Biochemist: Let's start with the surface being covered. The target is an S-protein homolog from Citrus, and the binder is an antibody Fv, with a heavy chain (HC) and a light chain (LC). What does the binder sit on?

Structural biologist: It sits on a strand rich in aromatic residues and the loops beside it, one of which carries a run of acids. The structures are computed models, and whether a change raises, lowers or preserves binding was also judged by computation, not measured.

Biochemist: Here are the sequences, numbered sequentially along each chain.
Target: MSSGQEIRYFPGLRTTFDEYIINGINSSDKPLFIHCQSRDDDLGEHYLKAGEDFHWHFWVNFFRTTLFFCHMKWEDKETRFDVFTAGKEGKKCDKTGNVYWLVQESGFYLSDDKSSWSKQYDWP
Starting binder: VH: QVQLQQPGAELVKPGASVKLSCKASGYTFTDYDIHWVKQRPGHGLEWIGEIATDSGDTNYNEKIQKKATLTADKSSSTAFMQLSSLTSEDSAVYYCARNADLGSLNVWGAGTTVTVSS VL: DILLTQSPAILSVSPGERVSFSCRASQSIDKSLHWYQQRTNGSPRLLIKYANLLQSGIPSRFSGSGSGTDFTLSINSVESEDIANYYCQQGYSQRLTFGSGTKLEIK

Backbone model:
Amino acid sequence: MSSGQEIRYFPGLRTTFDEYIINGINSSDKPLFIHCQSRDDDLGEHYLKAGEDFHWHFWVNFFRTTLFFCHMKWEDKETRFDVFTAGKEGKKCDKTGNVYWLVQESGFYLSDDKSSWSKQYDWP
Amino acid sequence: QVQLQQPGAELVKPGASVKLSCKASGYTFTDYDIHWVKQRPGHGLEWIGEIATDSGDTNYNEKIQKKATLTADKSSSTAFMQLSSLTSEDSAVYYCARNADLGSLNVWGAGTTVTVSS
Amino acid sequence: DILLTQSPAILSVSPGERVSFSCRASQSIDKSLHWYQQRTNGSPRLLIKYANLLQSGIPSRFSGSGSGTDFTLSINSVESEDIANYYCQQGYSQRLTFGSGTKLEIK
């Protein structure tokens, strides 16, 4: 059964994604700071409580330079990395149109369905 | 500076065609789509369609009668809209615009005023 | 297509007053709602993107709020240069739509 996939690449149509940054650090009441942006759009600074997410909807031109990156801080830990590129997250997540980043004390996990997670990075 | 340049005016006869240009400068043309928007005198904004400048793929507003054909020329960094079979209903200002990743139209041309008169 | 309903059609206020513009979407569009100003004989100008993000170069008296279906553009102290038509636009679906606009007049 292949129904339930919301976003597809179509000839002549713009492709859209929803991206989520999820604070999965459930062992602490300290918030996760995030600041996400692209070349053209600054999404602002956000403080996420445990279990909260910050998400946004955006367009990707085919095979394009669309890139979002985030600055993240939790307690004394700090990092910056790309949370969306067309060639990586775009390809991995194109069937669902959803890009989920789960932030945990152990690191950063990527999924397209919140069921199968792949660890991408550690906190430095 | 990012700019979209459009000619100011076009005068055409009913039944004729016109090809409107939108020349981009100050950025990599193939990184962004170009959108076209119609505004009749005293009316609001009506989205006509878009063209993916890297592939030439188009997406048109199917809720209105198709008058437009969108093309793009990478070598001149110019998008074009050809309007065909013109009537007085097509007299309007036609804007080109470039979108940002969040779906806003963040750069606009000055618009081309098309006047269809018999 | 996603219908955007703007109200009222005309706002008439005195300089220095606070004004609010309403835009309602026919379905949830999350925060994918953008606001434009168009002065007489001018091109539309992006003011607020993604419901509440102020575009660079736009005065801080402009602000936006909302999510889902109900959105508001506000000017906290109207100036004479703000006389214009204001349009909302959704970028949620693959087919963009605009609201019908609200004209701001200064008494």
The best design so far is the baseline, and a variant replaces it only if predicted to bind better. First, LC Leu53His. Leu53, in CDR-L2, packs against target Leu43. Does this substitution weaken predicted binding?

Structural biologist: Yes, it is predicted to. His53 still packs against Leu43, but it is more polar than leucine, which probably suits that greasy neighbor less well. The baseline stands.

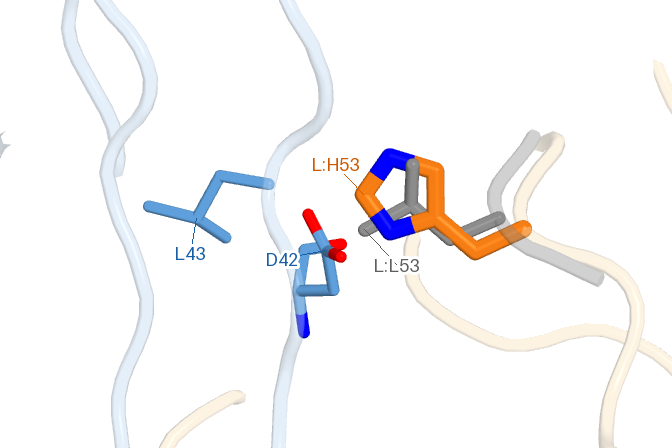
LC Leu53His near target Asp42 and Leu43, with the old side chain in gray, the new one in orange and the target's residues in blue. Here and below, any dashes link polar atoms that lie close in one sampled model; some don't hold up in repeat predictions, and the text doesn't count them.

Biochemist: Next, HC Tyr32Leu in CDR-H1. Tyr32 hydrogen-bonds to target Arg39 and Asp40 and packs against both. Claim: the Tyr32Leu variant and the baseline are predicted to bind the target about equally. True or false?

Structural biologist: False; the variant is predicted to bind worse. Leu32 keeps only slight contact with Asp40 and Arg64. Leucine cannot hydrogen-bond through its side chain, a likely handicap beside two charged residues. The baseline is unchanged.

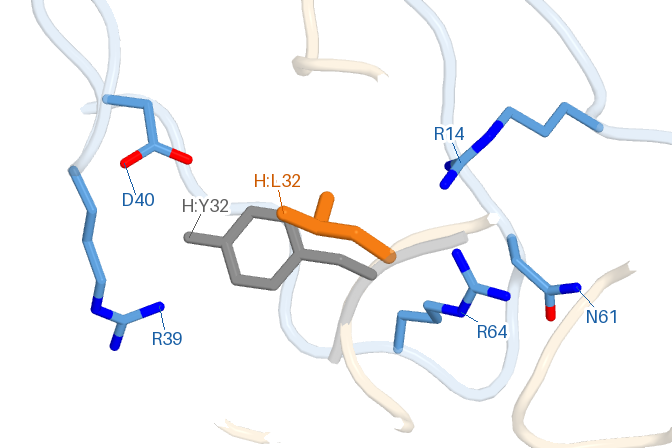
HC Tyr32Leu with target Arg14, Arg39, Asp40, Asn61 and Arg64.

Biochemist: Now three substitutions together: HC Tyr32Phe, HC Thr58Gly and LC Ser93Ala. Tyr32 has the contacts just described, Thr58 has no steady contact, and Ser93 grazes target Trp59. Would one anticipate this variant to bind the target less well than the baseline?

Structural biologist: Yes, the variant is predicted to bind much less well. The model can't place it reliably, so there are no new contacts to read. Phe32 lacks tyrosine's hydroxyl, which may contribute, but the three changes can't be separated. We keep the baseline.

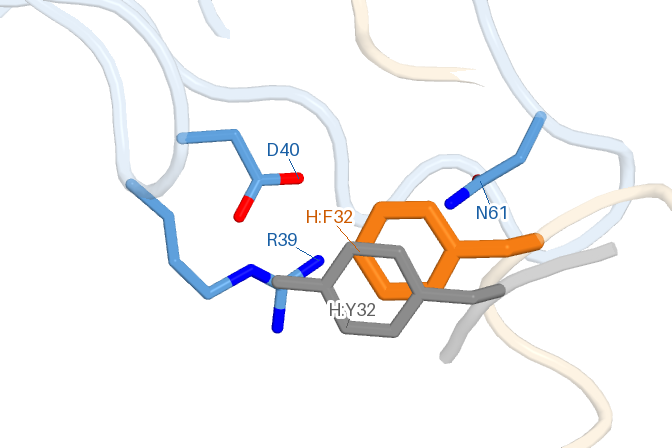
HC Tyr32Phe with target Arg39, Asp40 and Asn61.

Biochemist: Four at once: HC Tyr32His, HC Asp57Ser, LC Ser32Asn and LC Leu53Val. Besides the Tyr32 and Leu53 contacts, Asp57 packs against target Gly12, and LC Ser32 lightly touches His57. Does this set make the predicted association less stable?

Structural biologist: Yes, the association is predicted to become far less stable. Again the model gives no trustworthy placement, so the contacts can't say which substitution is to blame. The baseline holds.

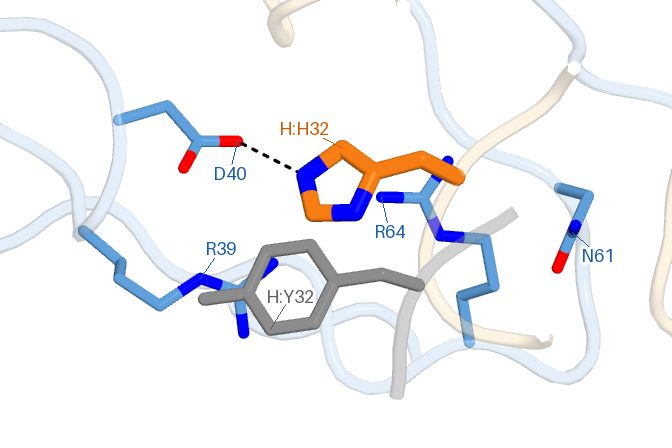
HC Tyr32His, from the four-substitution variant, with target Arg39, Asp40, Asn61 and Arg64.

Biochemist: Then take HC Tyr32His alone, with the same tyrosine contacts to Arg39 and Asp40 at stake. Does it weaken predicted binding?

Structural biologist: No, predicted binding looks about unaffected. His32 keeps a hydrogen bond to Asp40, and HC Glu50 now packs against target Leu13. Histidine is polar enough to hold on to the acid, which may be why it is tolerated where leucine is not. It also suggests that Tyr32His alone did not sink the previous variant. With no gain, Tyr32 stays in the baseline.

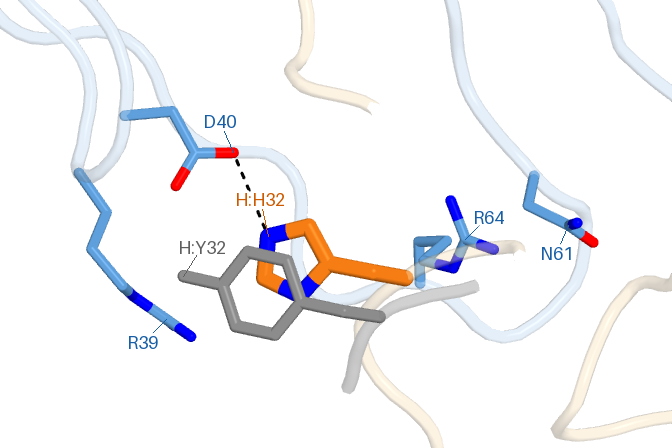
HC Tyr32His as a single substitution, with target Arg39, Asp40, Asn61 and Arg64.

Biochemist: Another set, all in the heavy chain: Tyr32Lys, Asp33Ser, Ala52Ile and Asn106Gly. Asp33 barely reaches target Arg14, Ala52 has no steady contact, and Asn106 brushes Asp40. Claim: this variant and the baseline are predicted to bind about equally. True or false?

Structural biologist: False; the variant is predicted to bind far worse. It has no dependable modelled position, so the contacts leave the cause open. The baseline remains.

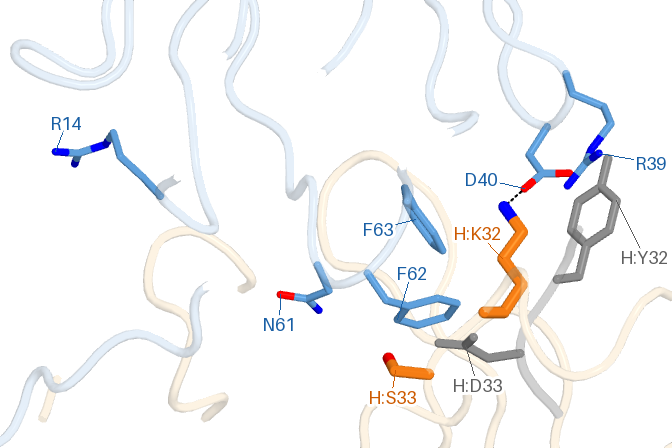
HC Tyr32Lys and Asp33Ser with target Arg14, Arg39, Asp40, Asn61, Phe62 and Phe63.

Biochemist: Next, HC Asp31Ser, HC Tyr32Phe, HC Leu102Val and LC Leu53Glu. Asp31 forms a salt bridge with target Arg39. Leu102, in CDR-H3, packs against Asp41 and Leu43 and makes a backbone hydrogen bond to Asp41. Is this variant predicted to bind the target less well than the baseline?

Structural biologist: Yes, it is predicted to bind far less well, once more without a reliable placement. One suspect is Glu53, which would bring a negative charge to greasy Leu43 and its acidic neighbors, but nothing here isolates it. The baseline stays.

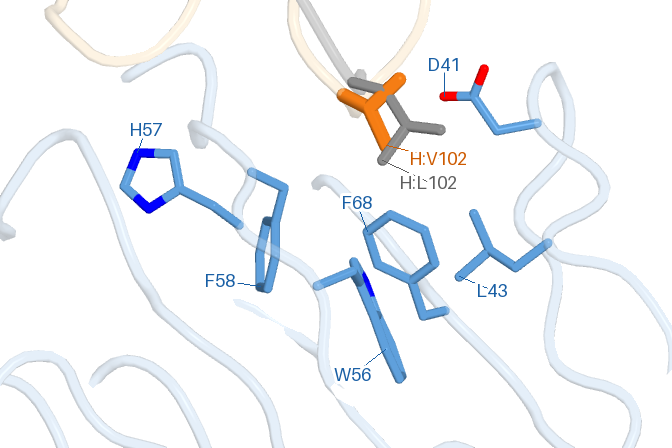
HC Leu102Val with target Asp41, Leu43, Trp56, His57, Phe58 and Phe68.

Biochemist: Now HC Asp31Ala, HC Asp33Asn, HC Gly103Lys and LC Ser32Asn. Asp31 has its salt bridge to Arg39; the other three make only slight contacts, with Arg14, Trp59 and His57 respectively. Does this set make the predicted association less stable?

Structural biologist: Yes, it is predicted to become less stable. The binder shifts on the target. Asn33 gains a hydrogen bond to Tyr9 and Lys103 packs against Trp59, while Ala31 only grazes Asn61 and Phe63. The contacts don't explain why those gains fail to pay. The baseline is kept.

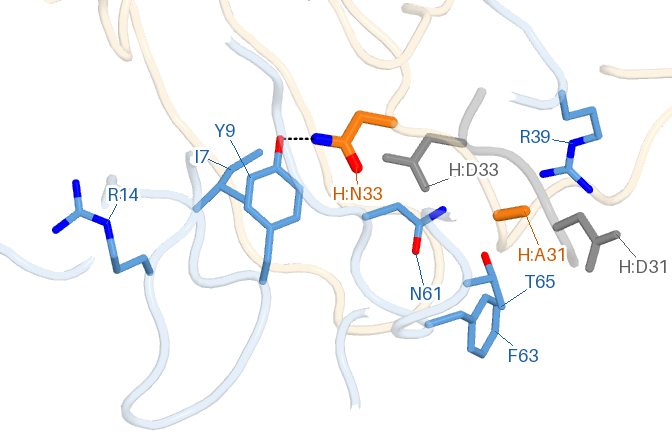
HC Asp31Ala and Asp33Asn with target Ile7, Tyr9, Arg14, Arg39, Asn61, Phe63 and Thr65.

Biochemist: HC Asn59Glu, HC Ala100Tyr and LC Ser93Met come next. All three old residues touch the target only lightly: Asn59 at Leu13, Ala100 at Asp40 and Asp41, Ser93 at Trp59. Does the trio weaken predicted binding?

Structural biologist: Yes, the predicted loss is large, and no placement can be trusted. Tyrosine is much bulkier than alanine and may crowd the acidic loop, though the other two changes could matter as much. The baseline is as before.

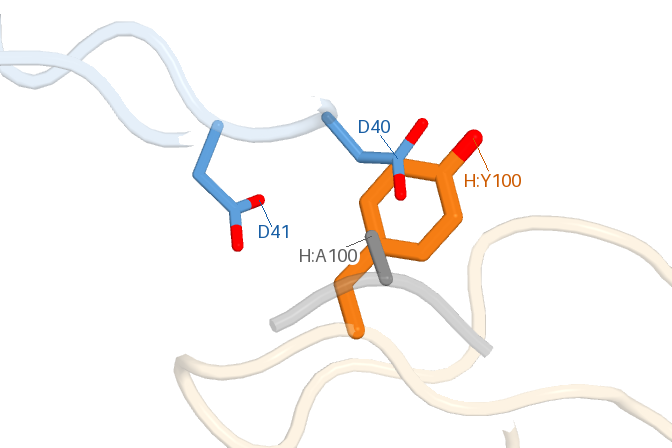
HC Ala100Tyr with target Asp40 and Asp41.

Biochemist: A single substitution: HC Asp33Arg, where Asp33 barely reaches target Arg14. Claim: this variant and the baseline are predicted to bind about equally. True or false?

Structural biologist: False; the variant is predicted to bind better. Arg33 hydrogen-bonds to Tyr9 and to the backbone of Val60, and packs against Tyr9, Thr15 and Trp59. A longer side chain that can both pack and hydrogen-bond probably makes more of this spot than a short acid. Arg33 enters the baseline.

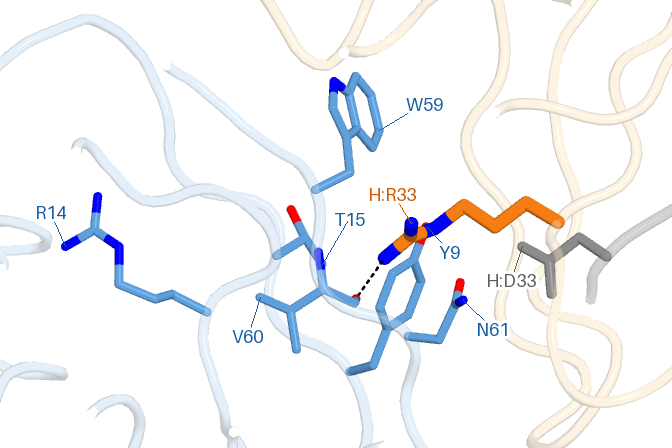
HC Asp33Arg with target Tyr9, Arg14, Thr15, Trp59, Val60 and Asn61.

Biochemist: With Arg33 in place, three in CDR-H3: HC Asn99Phe, Ala100Thr and Asp101Asn. Asn99 grazes Trp59 and Ala100 grazes Asp40 and Asp41. Asp101 hydrogen-bonds to Ser38, pairs backbone to backbone with Trp59 and packs against Phe68, but its negative charge lies close to Asp40 and Asp41. Is this variant predicted to bind the target less well than the baseline?

Structural biologist: No; it is predicted to bind better. Phe99 packs against Trp59, and Asn101 keeps the backbone pairing there while its side chain adds a hydrogen bond to Trp59's backbone. More aromatic contact and less repulsion between acids are plausible reasons, though the three shares are unknown. All three join the baseline.

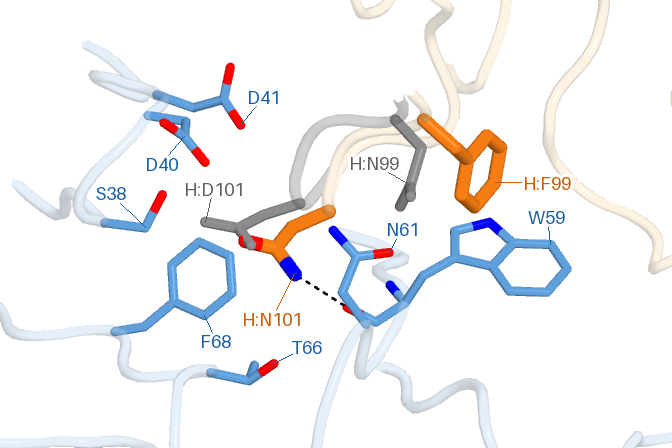
HC Asn99Phe and Asp101Asn with target Ser38, Asp40, Asp41, Trp59, Asn61, Thr66 and Phe68.

Biochemist: Now HC Phe99Leu. Phe99 packs against Trp59 and makes a backbone hydrogen bond to Asn61. Does the change make the predicted association less stable?

Structural biologist: No, stability is predicted to be about the same. Leu99 still packs against Trp59 but loses the backbone bond to Asn61. Either nonpolar side chain seems to satisfy the tryptophan. Phe99 stays in the baseline.

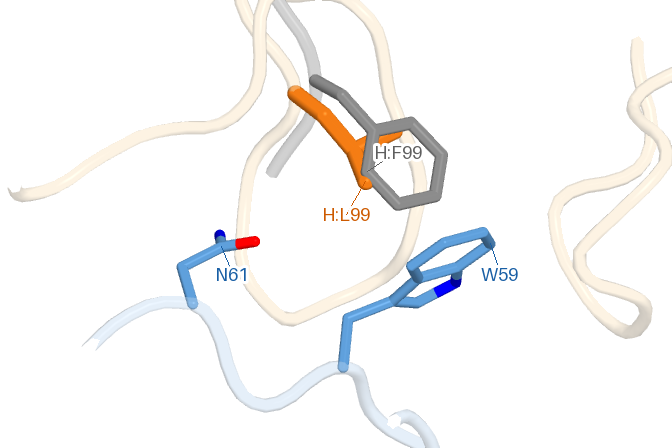
HC Phe99Leu with target Trp59 and Asn61.

Biochemist: Four more: HC Tyr32Pro, HC Leu102Val, LC Tyr92Asp and LC Arg95Ile. Tyr32 still engages Arg39 and Asp40, and Leu102 packs against Asp41 and Leu43. LC Tyr92 packs against His57 and makes a backbone hydrogen bond to it; Arg95 has no steady contact. Does this set weaken predicted binding?

Structural biologist: Yes, the predicted loss is severe. The binder shifts, Pro32 has no steady contact, Val102 no longer packs against Leu43, and Asp92 keeps only its backbone bond to His57. Lost side-chain contact is a likely cause, but it can't be pinned on one substitution. The baseline is untouched.

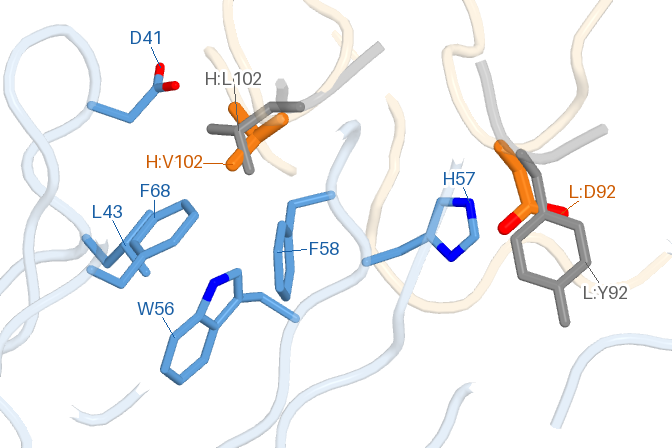
HC Leu102Val and LC Tyr92Asp with target Asp41, Leu43, Trp56, His57, Phe58 and Phe68.

Biochemist: Next, HC Asp31His, HC Arg33Trp, LC Asp30Gly and LC Gly91Arg. Asp31 has its salt bridge to Arg39. In the current baseline, Arg33 makes only light contacts, with Tyr9 and Asn61 among others. LC Asp30 lies near target Asp18, a like charge, and Gly91 makes a backbone hydrogen bond to Trp59. Claim: this variant and the baseline are predicted to bind about equally. True or false?

Structural biologist: False; the variant is predicted to bind better. Trp33 packs against Tyr9, Thr15, Trp59 and Asn61, and its side chain hydrogen-bonds to Asn61's backbone. His31 packs against Phe62 and Thr65, and Arg91 adds packing on Trp59. Greater aromatic contact probably helps, but the four effects are not separated. All four are carried forward.

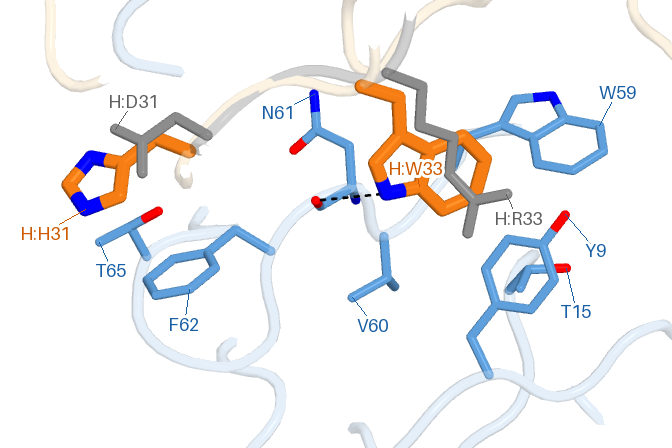
HC Arg33Trp and Asp31His with target Tyr9, Thr15, Trp59, Val60, Asn61, Phe62 and Thr65.

Biochemist: So where does the baseline end up?

Structural biologist: That last variant is the best overall, and it is predicted to bind far better than the starting design.
Final binder: VH: QVQLQQPGAELVKPGASVKLSCKASGYTFTHYWIHWVKQRPGHGLEWIGEIATDSGDTNYNEKIQKKATLTADKSSSTAFMQLSSLTSEDSAVYYCARFTNLGSLNVWGAGTTVTVSS VL: DILLTQSPAILSVSPGERVSFSCRASQSIGKSLHWYQQRTNGSPRLLIKYANLLQSGIPSRFSGSGSGTDFTLSINSVESEDIANYYCQQRYSQRLTFGSGTKLEIK

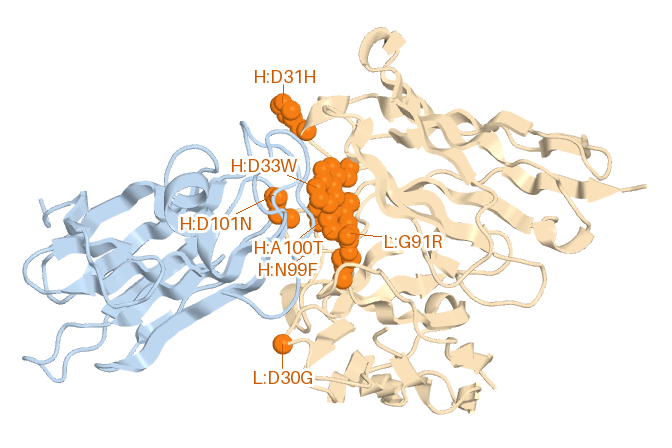
The whole final complex, with the target in pale blue, the binder in pale orange and the side chains that differ from the start as orange spheres.

Biochemist: What, then, does this target want from a binder?

Structural biologist: The predictions favor a large side chain at HC 33 that both packs and hydrogen-bonds around Tyr9, Trp59 and Asn61. Arginine is predicted to help on its own; tryptophan does well alongside three other changes. At HC 99, a nonpolar side chain against Trp59 works in the models, whether phenylalanine or leucine.

Biochemist: And around the charged loop?

Structural biologist: At HC 32, keep a polar ring that can reach Asp40: tyrosine and histidine are predicted to be about equal, and leucine worse. LC Lys49 forms a salt bridge with Asp41 and was never varied, so its value is only inferred. Asparagine at HC 101 looks preferable to an acid near Asp40 and Asp41, though it arrived with two other changes.

Biochemist: What about the light chain and the greasy patch?

Structural biologist: Keep leucine at LC 53, against Leu43; histidine there is predicted to be worse. HC Leu102 and LC Tyr92 also look worth keeping, but their replacements were tested only in combinations. The predicted gains from HC His31, LC Gly30 and LC Arg91 are likewise shared. What to avoid, on these predictions, is a purely greasy side chain at HC 32, a polar one at LC 53 and, more tentatively, extra negative charge facing the acidic loop.